Scientist: The target is a plasmid maintenance system antidote protein, or possibly one domain of it: MYVKIGDEIAFHPGECLEEFVESCRMTPYQLASKIGMDVDYVQGLIDGSQSVTKEFAKTMADHYGFADDGQFWLNLQETFDKKVGDRDV

The starting binder is a nanobody: DVQLVESGGGLVQAGGSLRVSCAASGRTSISNGMGWFRQAPGKEREFVAAINLSDGSTYYADSVKGRFTISRDSAKNTVYLQMNSLKPEDTAVYYCAAGFMRNPLGMRNEAFMAYWGQGTQVTVSS

Backbone model:
């Protein structure tokens, strides 16, 4: 999911997560089961109704080797939040 | 275990050519997109070129269009950047990056790159 703000596009972290699960040939349900997290939360990340948490980022790093306890996921969320926040100003 | 390893950087005269390579191993072999970014001294890192690993589509910064060509060898999980007609302003550290965004706007954005190489220096003398 993404939000268009003028000429810019704000990508929700779920865009990246959806591509990740597709590249691994998994469903969001299978990912949630594999990492031991709530399936509704994982699907909400993909749908854009949920935000990346430190728990999610750490859990992904532990299972898939993302560096710095999964800071990549937190950075995606921060980038999205800043772009959406600029829209509201 | 994830690694991107760049090679092929060096010193070249203006007007010359150079080919840099990026070999991917481990989880980066399942990435949907790979590309190149560069950082010149005193400048921000900028997008150079990217390739969609699913369909082979390529994307270039305007400053390199017609001079640089990105390509892949799927058998070796390797991406190449052929740099022709090099200019002194092409001098930079070139970083290989891999991510899961195949959308051209996402592939141009370093924030969506999950894996990075250590960089290789390209120096173009006048």
């Amino acid at each position: 999911m993404y939000v268009k703000i003028g000429d810019e596009i704000a990508f929700h972290p779920g865009e990246c997560l959806e591509e990740f699960v597709e590249s691994c040939r998994m469903t969001p349900y299978q990912l949630a089961s594999k990492i031991g997290m709530d399936v509704d939360y994982v699907q909400g990340l993909i749908d854009g109704s949920q935000s990346v948490t430190k728990e999610f980022a750490k859990t992904m790093a532990d299972h898939y080797g993302f560096a710095d306890d999964g800071q990549f996921w937190l950075n995606l969320q921060e980038t999205f939040d800043k772009k959406v926040g600029d829209r509201d100003v | 275990d994830v690694q991107l390893v760049e090679s092929g950087g060096g010193l070249v005269q203006a007007g010359g050519s150079l080919r840099v390579s990026c070999a991917a191993s481990g989880r980066t072999s399942i990435s949907n997109g790979m590309g190149w970014f560069r950082q010149a001294p005193g400048k921000e890192r900028e997008f150079v070129a990217a390739i969609n690993l699913s369909d082979g589509s390529t994307y270039y910064a305007d400053s390199v269009k017609g001079r640089f060509t990105i390509s892949r060898d799927s058998a070796k999980n390797t991406v190449y950047l052929q740099m022709n007609s090099l200019k002194p302003e092409d001098t930079a550290v070139y970083y290989c990056a891999a991510g899961f965004m195949r959308n051209p706007l996402g592939m141009r954005n370093e924030a969506f790159m999950a894996y990075w190489g250590q960089g290789t220096q390209v120096t173009v003398s006048s």

Where do they meet?

Colleague: Numbering each chain sequentially, rather than by an antibody scheme, the binder's CDR3 covers a hydrophobic patch formed by target strand residues Ile9 and Phe11 and helical Cys16, Phe20, Phe72 and Leu76. Binder Arg102 pairs with target Glu19 and Glu22, while CDR1 reaches target Ser23 and Tyr64. All structures and outcomes here are computed, not measured.

Scientist: Could F100S/N103D, in CDR3, give the binder a tighter hold?

Colleague: No, the predicted hold is looser. Binder Phe100 rests against target Cys16 and Phe20, and Asn103 against Phe11. The variant has no reliable placement. Losing a ring or putting charge beside a hydrophobic surface could each cost, but the mutations aren't separated.

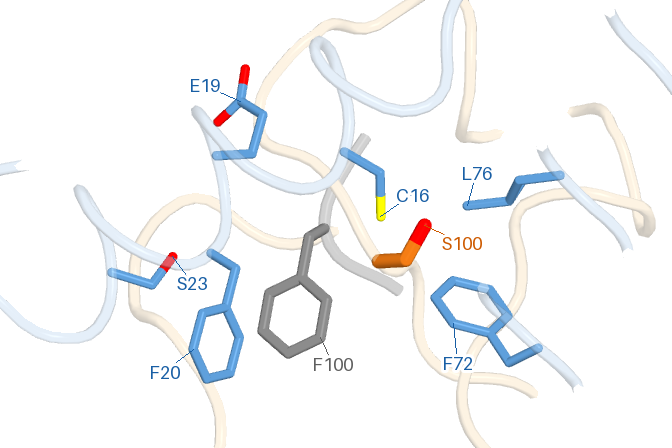
F100S overlaid on the earlier pose near target Cys16 and Phe20, with the old side chain gray, the new orange and target residues blue. Throughout, dashed lines are the polar contacts of just the one model drawn; some don't hold up in repeat predictions, and the text doesn't count them.

Scientist: Does L105R, further along CDR3, improve binding, or is it a liability?

Colleague: It's a predicted liability. Leucine lies against target Ile9 and Phe11, and with arginine the complex is uncertain. In this setting, a flexible, charged side chain probably replaces that greasy contact poorly.

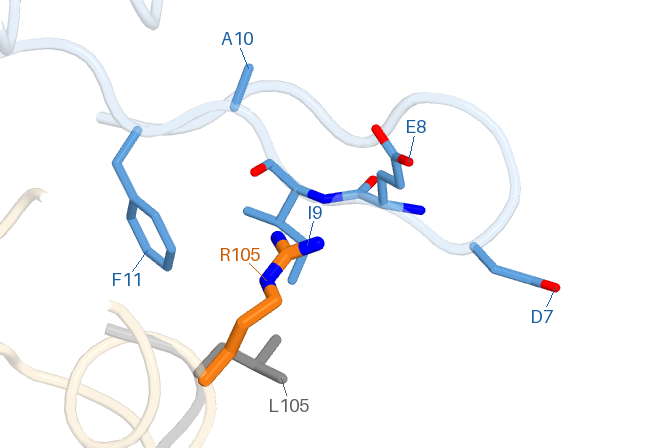
L105R overlaid on the earlier pose near target Asp7, Ile9 and Phe11.

Scientist: Does M107L do anything to binding at all?

Colleague: Yes, it's expected to weaken it. Met107 in CDR3 has no consistent target contact, yet the leucine variant can't be placed with confidence. The contacts don't explain this.

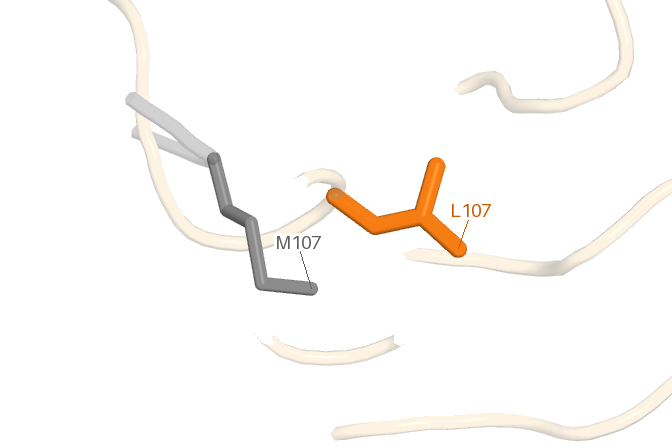
M107L, with no target residue close enough to draw.

Scientist: Is A111P/A114L, late in CDR3, bad news?

Colleague: Yes, predicted binding suffers. Binder Ala111 grazes target Phe72, Leu76 and Thr79, and Ala114 sits against Phe72. No dependable pose emerges for the pair. Proline could distort the loop, or leucine could crowd the interface.

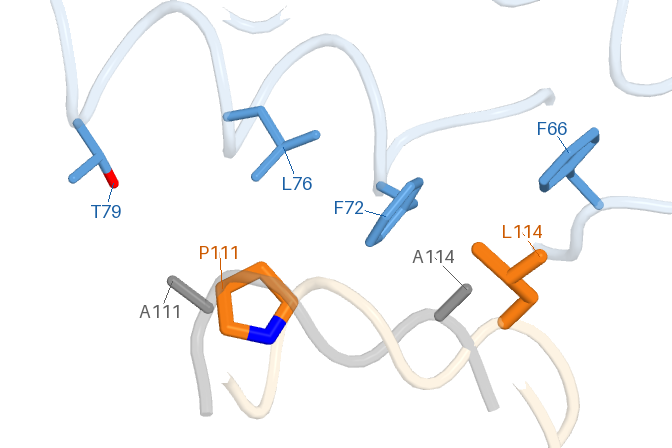
A111P/A114L near target Phe66, Phe72, Leu76 and Thr79.

Scientist: Could Y115A tighten the hold?

Colleague: No, the modelled hold loosens. Tyr115, ending CDR3, only brushes target Phe66, but without it the binding geometry is unclear. Perhaps the ring also supports the loop.

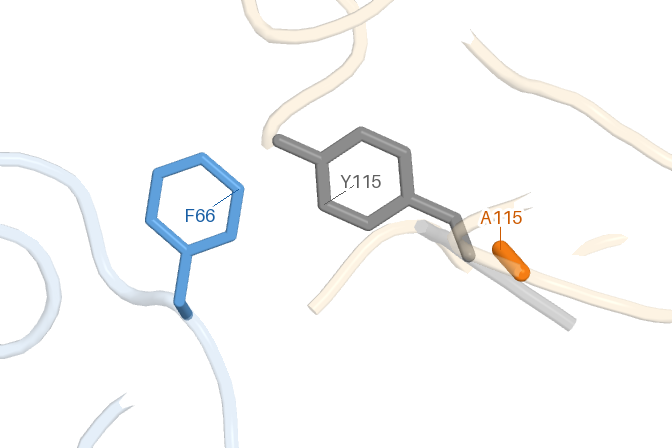
Y115A near target Phe66.

Scientist: Is F112Y, in CDR3, an improvement or a liability?

Colleague: It improves predicted binding and becomes the incumbent. Phenylalanine contacts target Phe11 and Leu76, whereas tyrosine contacts Cys16 and Leu76. The backbones of binder Met101 and Arg102 gain hydrogen bonds to target Glu19, and binder Ile30 meets Phe20. However, Arg102's salt bridge to Glu19 goes, as do CDR1 hydrogen bonds to Ser23 and Tyr64. Keeping a ring while adding a hydroxyl seems to reseat the interface, though no single contact explains the gain.

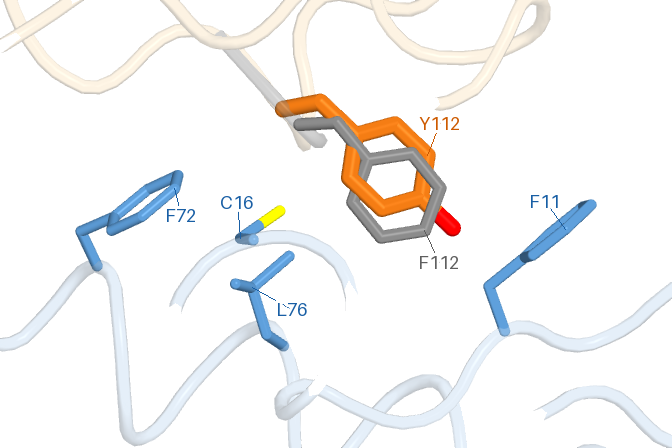
F112Y among target Phe11, Cys16, Phe72 and Leu76.

Scientist: Does Y112T have any effect?

Colleague: Yes, it greatly weakens predicted binding, and the pose becomes uncertain. Threonine keeps a hydroxyl but is probably too short to fill the ring's place against target Cys16 and Leu76.

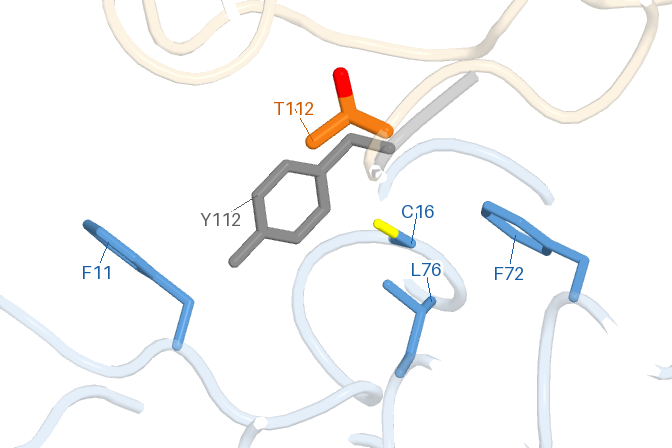
Y112T overlaid on the earlier pose near target Phe11, Cys16 and Leu76.

Scientist: Is A114G bad news?

Colleague: Yes, binding is expected to suffer. The incumbent's Ala114 nestles against target Phe66 and Phe72, and the glycine variant has no convincing placement. Removing the methyl may both leave a gap and loosen the backbone.

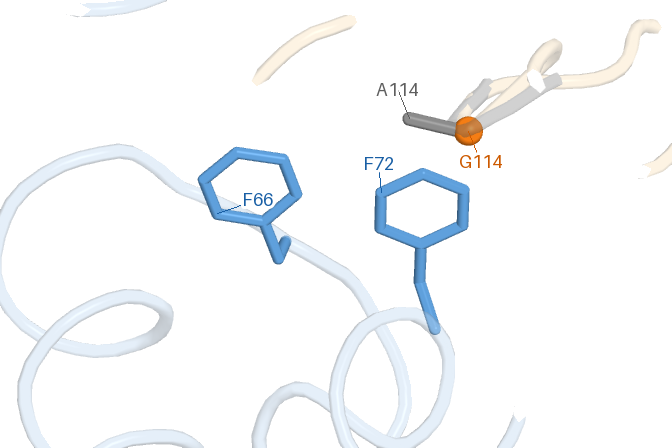
A114G overlaid on the earlier pose beside target Phe66 and Phe72.

Scientist: Could A111V give a tighter hold?

Colleague: Yes, a much tighter one in the predictions, so it joins Tyr112 in the incumbent. Alanine only skims target Phe72 and Leu76, while valine settles against Asn75 and Thr79. Its branched side chain plausibly fills spare room along that helix. Binder Phe100 shifts from target Phe72 to Phe66, Met101 regains Phe11, and Arg102 recovers its Glu19 salt bridge, although Ile30's contact with Phe20 and Met101's hydrogen bond disappear.

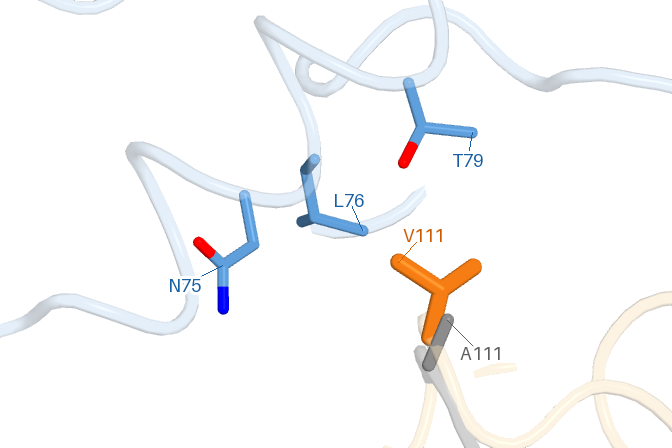
A111V beside target Asn75, Leu76 and Thr79.

Scientist: Does S54R/L105R help, or is it a liability?

Colleague: Neither; it's computed to be about neutral, and the incumbent stays. Ser54 in CDR2 has no regular partner, but Arg54 forms salt bridges with target Glu19 and Glu22. Arg105 keeps leucine's contact with Ile9, gives up Phe11 and hydrogen-bonds to the Asp7 backbone. Binder Tyr112 loses a hydrogen bond that it makes, in this incumbent, to the target's Phe11 backbone. Gains and losses may cancel.

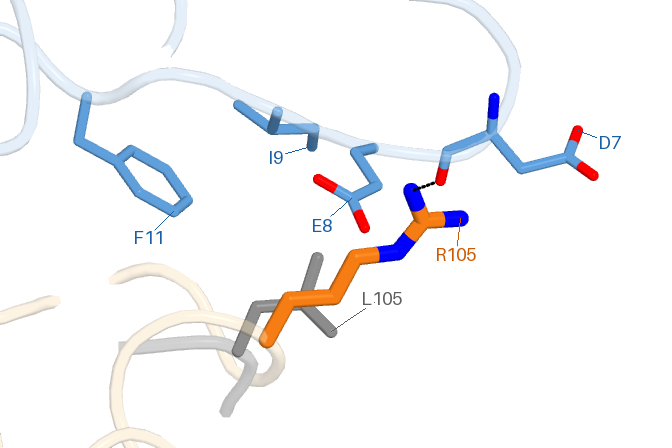
L105R, from S54R/L105R, near target Asp7, Ile9 and Phe11.

Scientist: Does going back with Y112F change anything?

Colleague: Yes, predicted binding weakens sharply. The ring still contacts target Phe11 and Leu76 and adds Cys16, but without a hydroxyl the bond to Phe11's backbone is gone. Binder Met101 also loses Phe11 and Arg102 its Glu19 salt bridge, despite new hydrogen bonds elsewhere. The hydroxyl may be what keeps the loop in register.

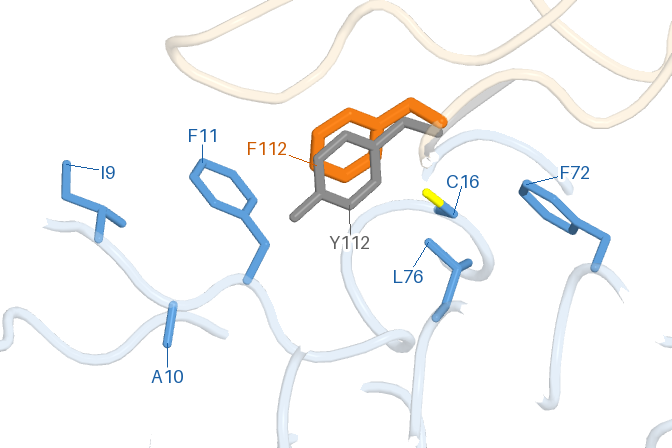
Y112F among target Phe11, Cys16 and Leu76.

Scientist: Is L105R alone bad news on this incumbent?

Colleague: Yes, modelled binding suffers badly. Leucine's contacts with target Ile9 and Phe11 give way to a faint touch on Asp7. The pose shifts, Met101 leaves Phe11, and Tyr112 loses its hydrogen bond. So Arg54 apparently offsets this cost in the earlier pair.

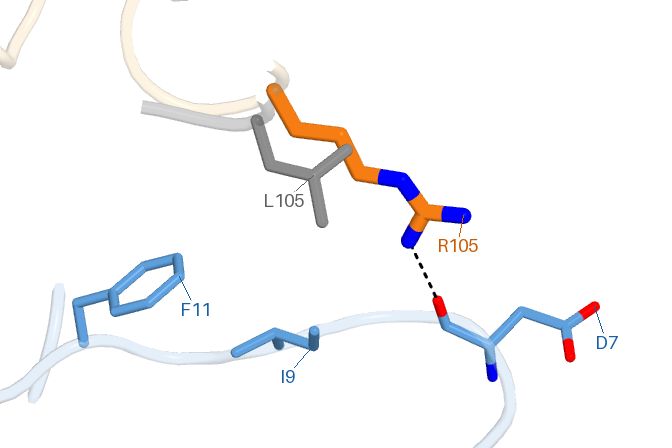
L105R near target Asp7, Ile9 and Phe11.

Scientist: Could Y112K tighten the hold?

Colleague: No, the predicted hold is far looser. Lysine still touches target Phe11 and forms a salt bridge with Glu15, but loses Leu76 and the backbone hydrogen bond. The binder shifts, and Met101 comes off Phe11. A charge pair seems a poor substitute for a well-seated ring.

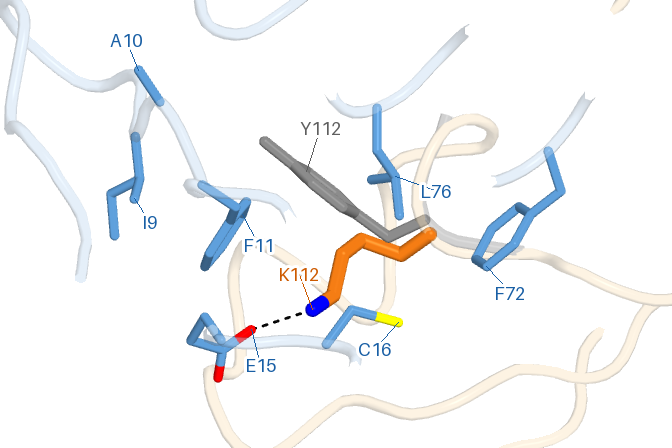
Y112K near target Phe11, Glu15 and Leu76.

Scientist: Does L105R/G106A improve binding, or is it a liability?

Colleague: It improves predicted binding, and both mutations enter the incumbent. Gly106 scarcely reaches target Phe11, whereas alanine lies against it. Arg105 gives up Phe11 but keeps Ile9 and hydrogen-bonds to the Asp7 backbone, despite the like charge of nearby Lys4.

Since L105R alone does so poorly on the same background, Ala106 makes the difference. Its methyl may replace the lost Phe11 contact and steady the loop. G106A is untested alone, so whether arginine adds anything is unknown.

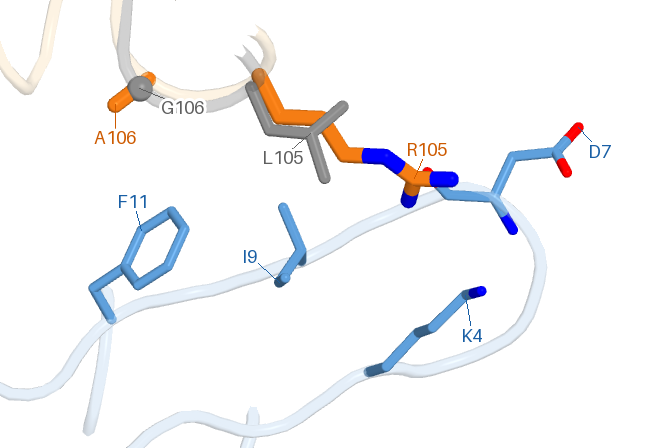
L105R/G106A near target Lys4, Asp7, Ile9 and Phe11.

Scientist: Does R27H, in CDR1, do anything?

Colleague: Not really, it's predicted to be about neutral and isn't kept. Arginine hydrogen-bonds to the backbones of target His63 and Tyr64 and leans on Tyr64. Histidine retains all but the Tyr64 hydrogen bond, suggesting that this bond and the full positive charge matter little.

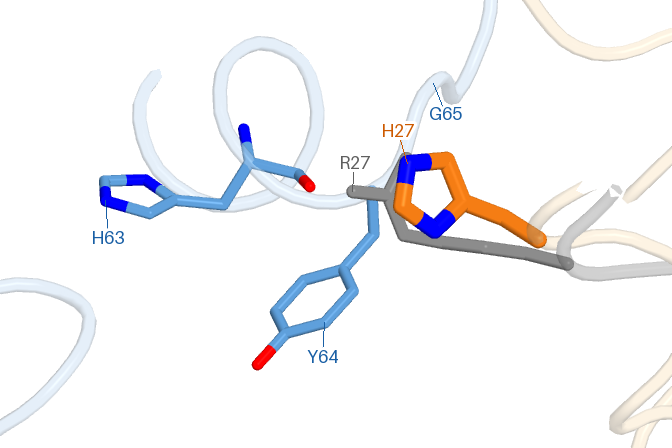
R27H near target His63, Tyr64 and Gly65.

Scientist: Is Y112F bad news with Arg105 and Ala106 present?

Colleague: Yes, expected binding falls, though less steeply than before. The ring keeps target Phe11 and Leu76 but loses the backbone hydrogen bond. Binder Arg105 no longer sits near target Lys4, yet any relief seems insufficient. That again points to the hydroxyl.

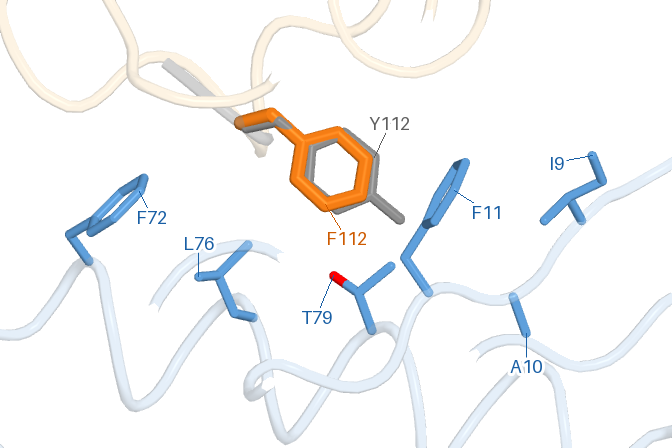
Y112F near target Phe11, Phe72 and Leu76.

Scientist: Which design comes out best overall?

Colleague: The one carrying L105R/G106A/A111V/F112Y, with a confidently modelled interface and far better predicted binding than the start: DVQLVESGGGLVQAGGSLRVSCAASGRTSISNGMGWFRQAPGKEREFVAAINLSDGSTYYADSVKGRFTISRDSAKNTVYLQMNSLKPEDTAVYYCAAGFMRNPRAMRNEVYMAYWGQGTQVTVSS

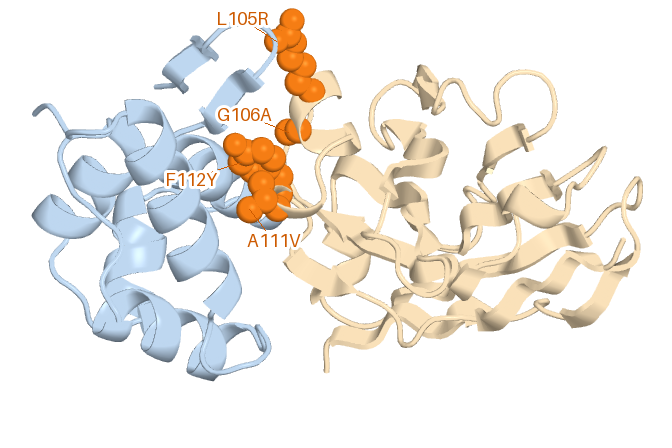
The final complex, with the target pale blue, the binder pale orange and side chains differing from the start as orange spheres.

Scientist: So what does this target want from a binder?

Colleague: The predictions favor a CDR3 fitted closely to the hydrophobic patch. Binder position 112 wants tyrosine, with its ring against target Phe11 and Leu76 and a hydrogen bond to the Phe11 backbone. Valine suits 111 beside target Thr79, and alanine suits 114 against Phe66 and Phe72. Binder Phe100, Met101 and Asn103 cover the area around target Phe11, Cys16 and Phe20, while Arg102 pairs with Glu19 and Glu22, though none of these is tested alone. Position 105 should stay against target Ile9, as leucine or, in the best design, arginine supported by Ala106. Position 27 accepts arginine or histidine.

The predictions disfavor phenylalanine, threonine or lysine at 112, glycine at 114, alanine at 115, leucine at 107, L105R unaccompanied, and the pairs F100S/N103D and A111P/A114L. A new salt bridge is not expected to be enough when it comes at the expense of the hydrophobic fit.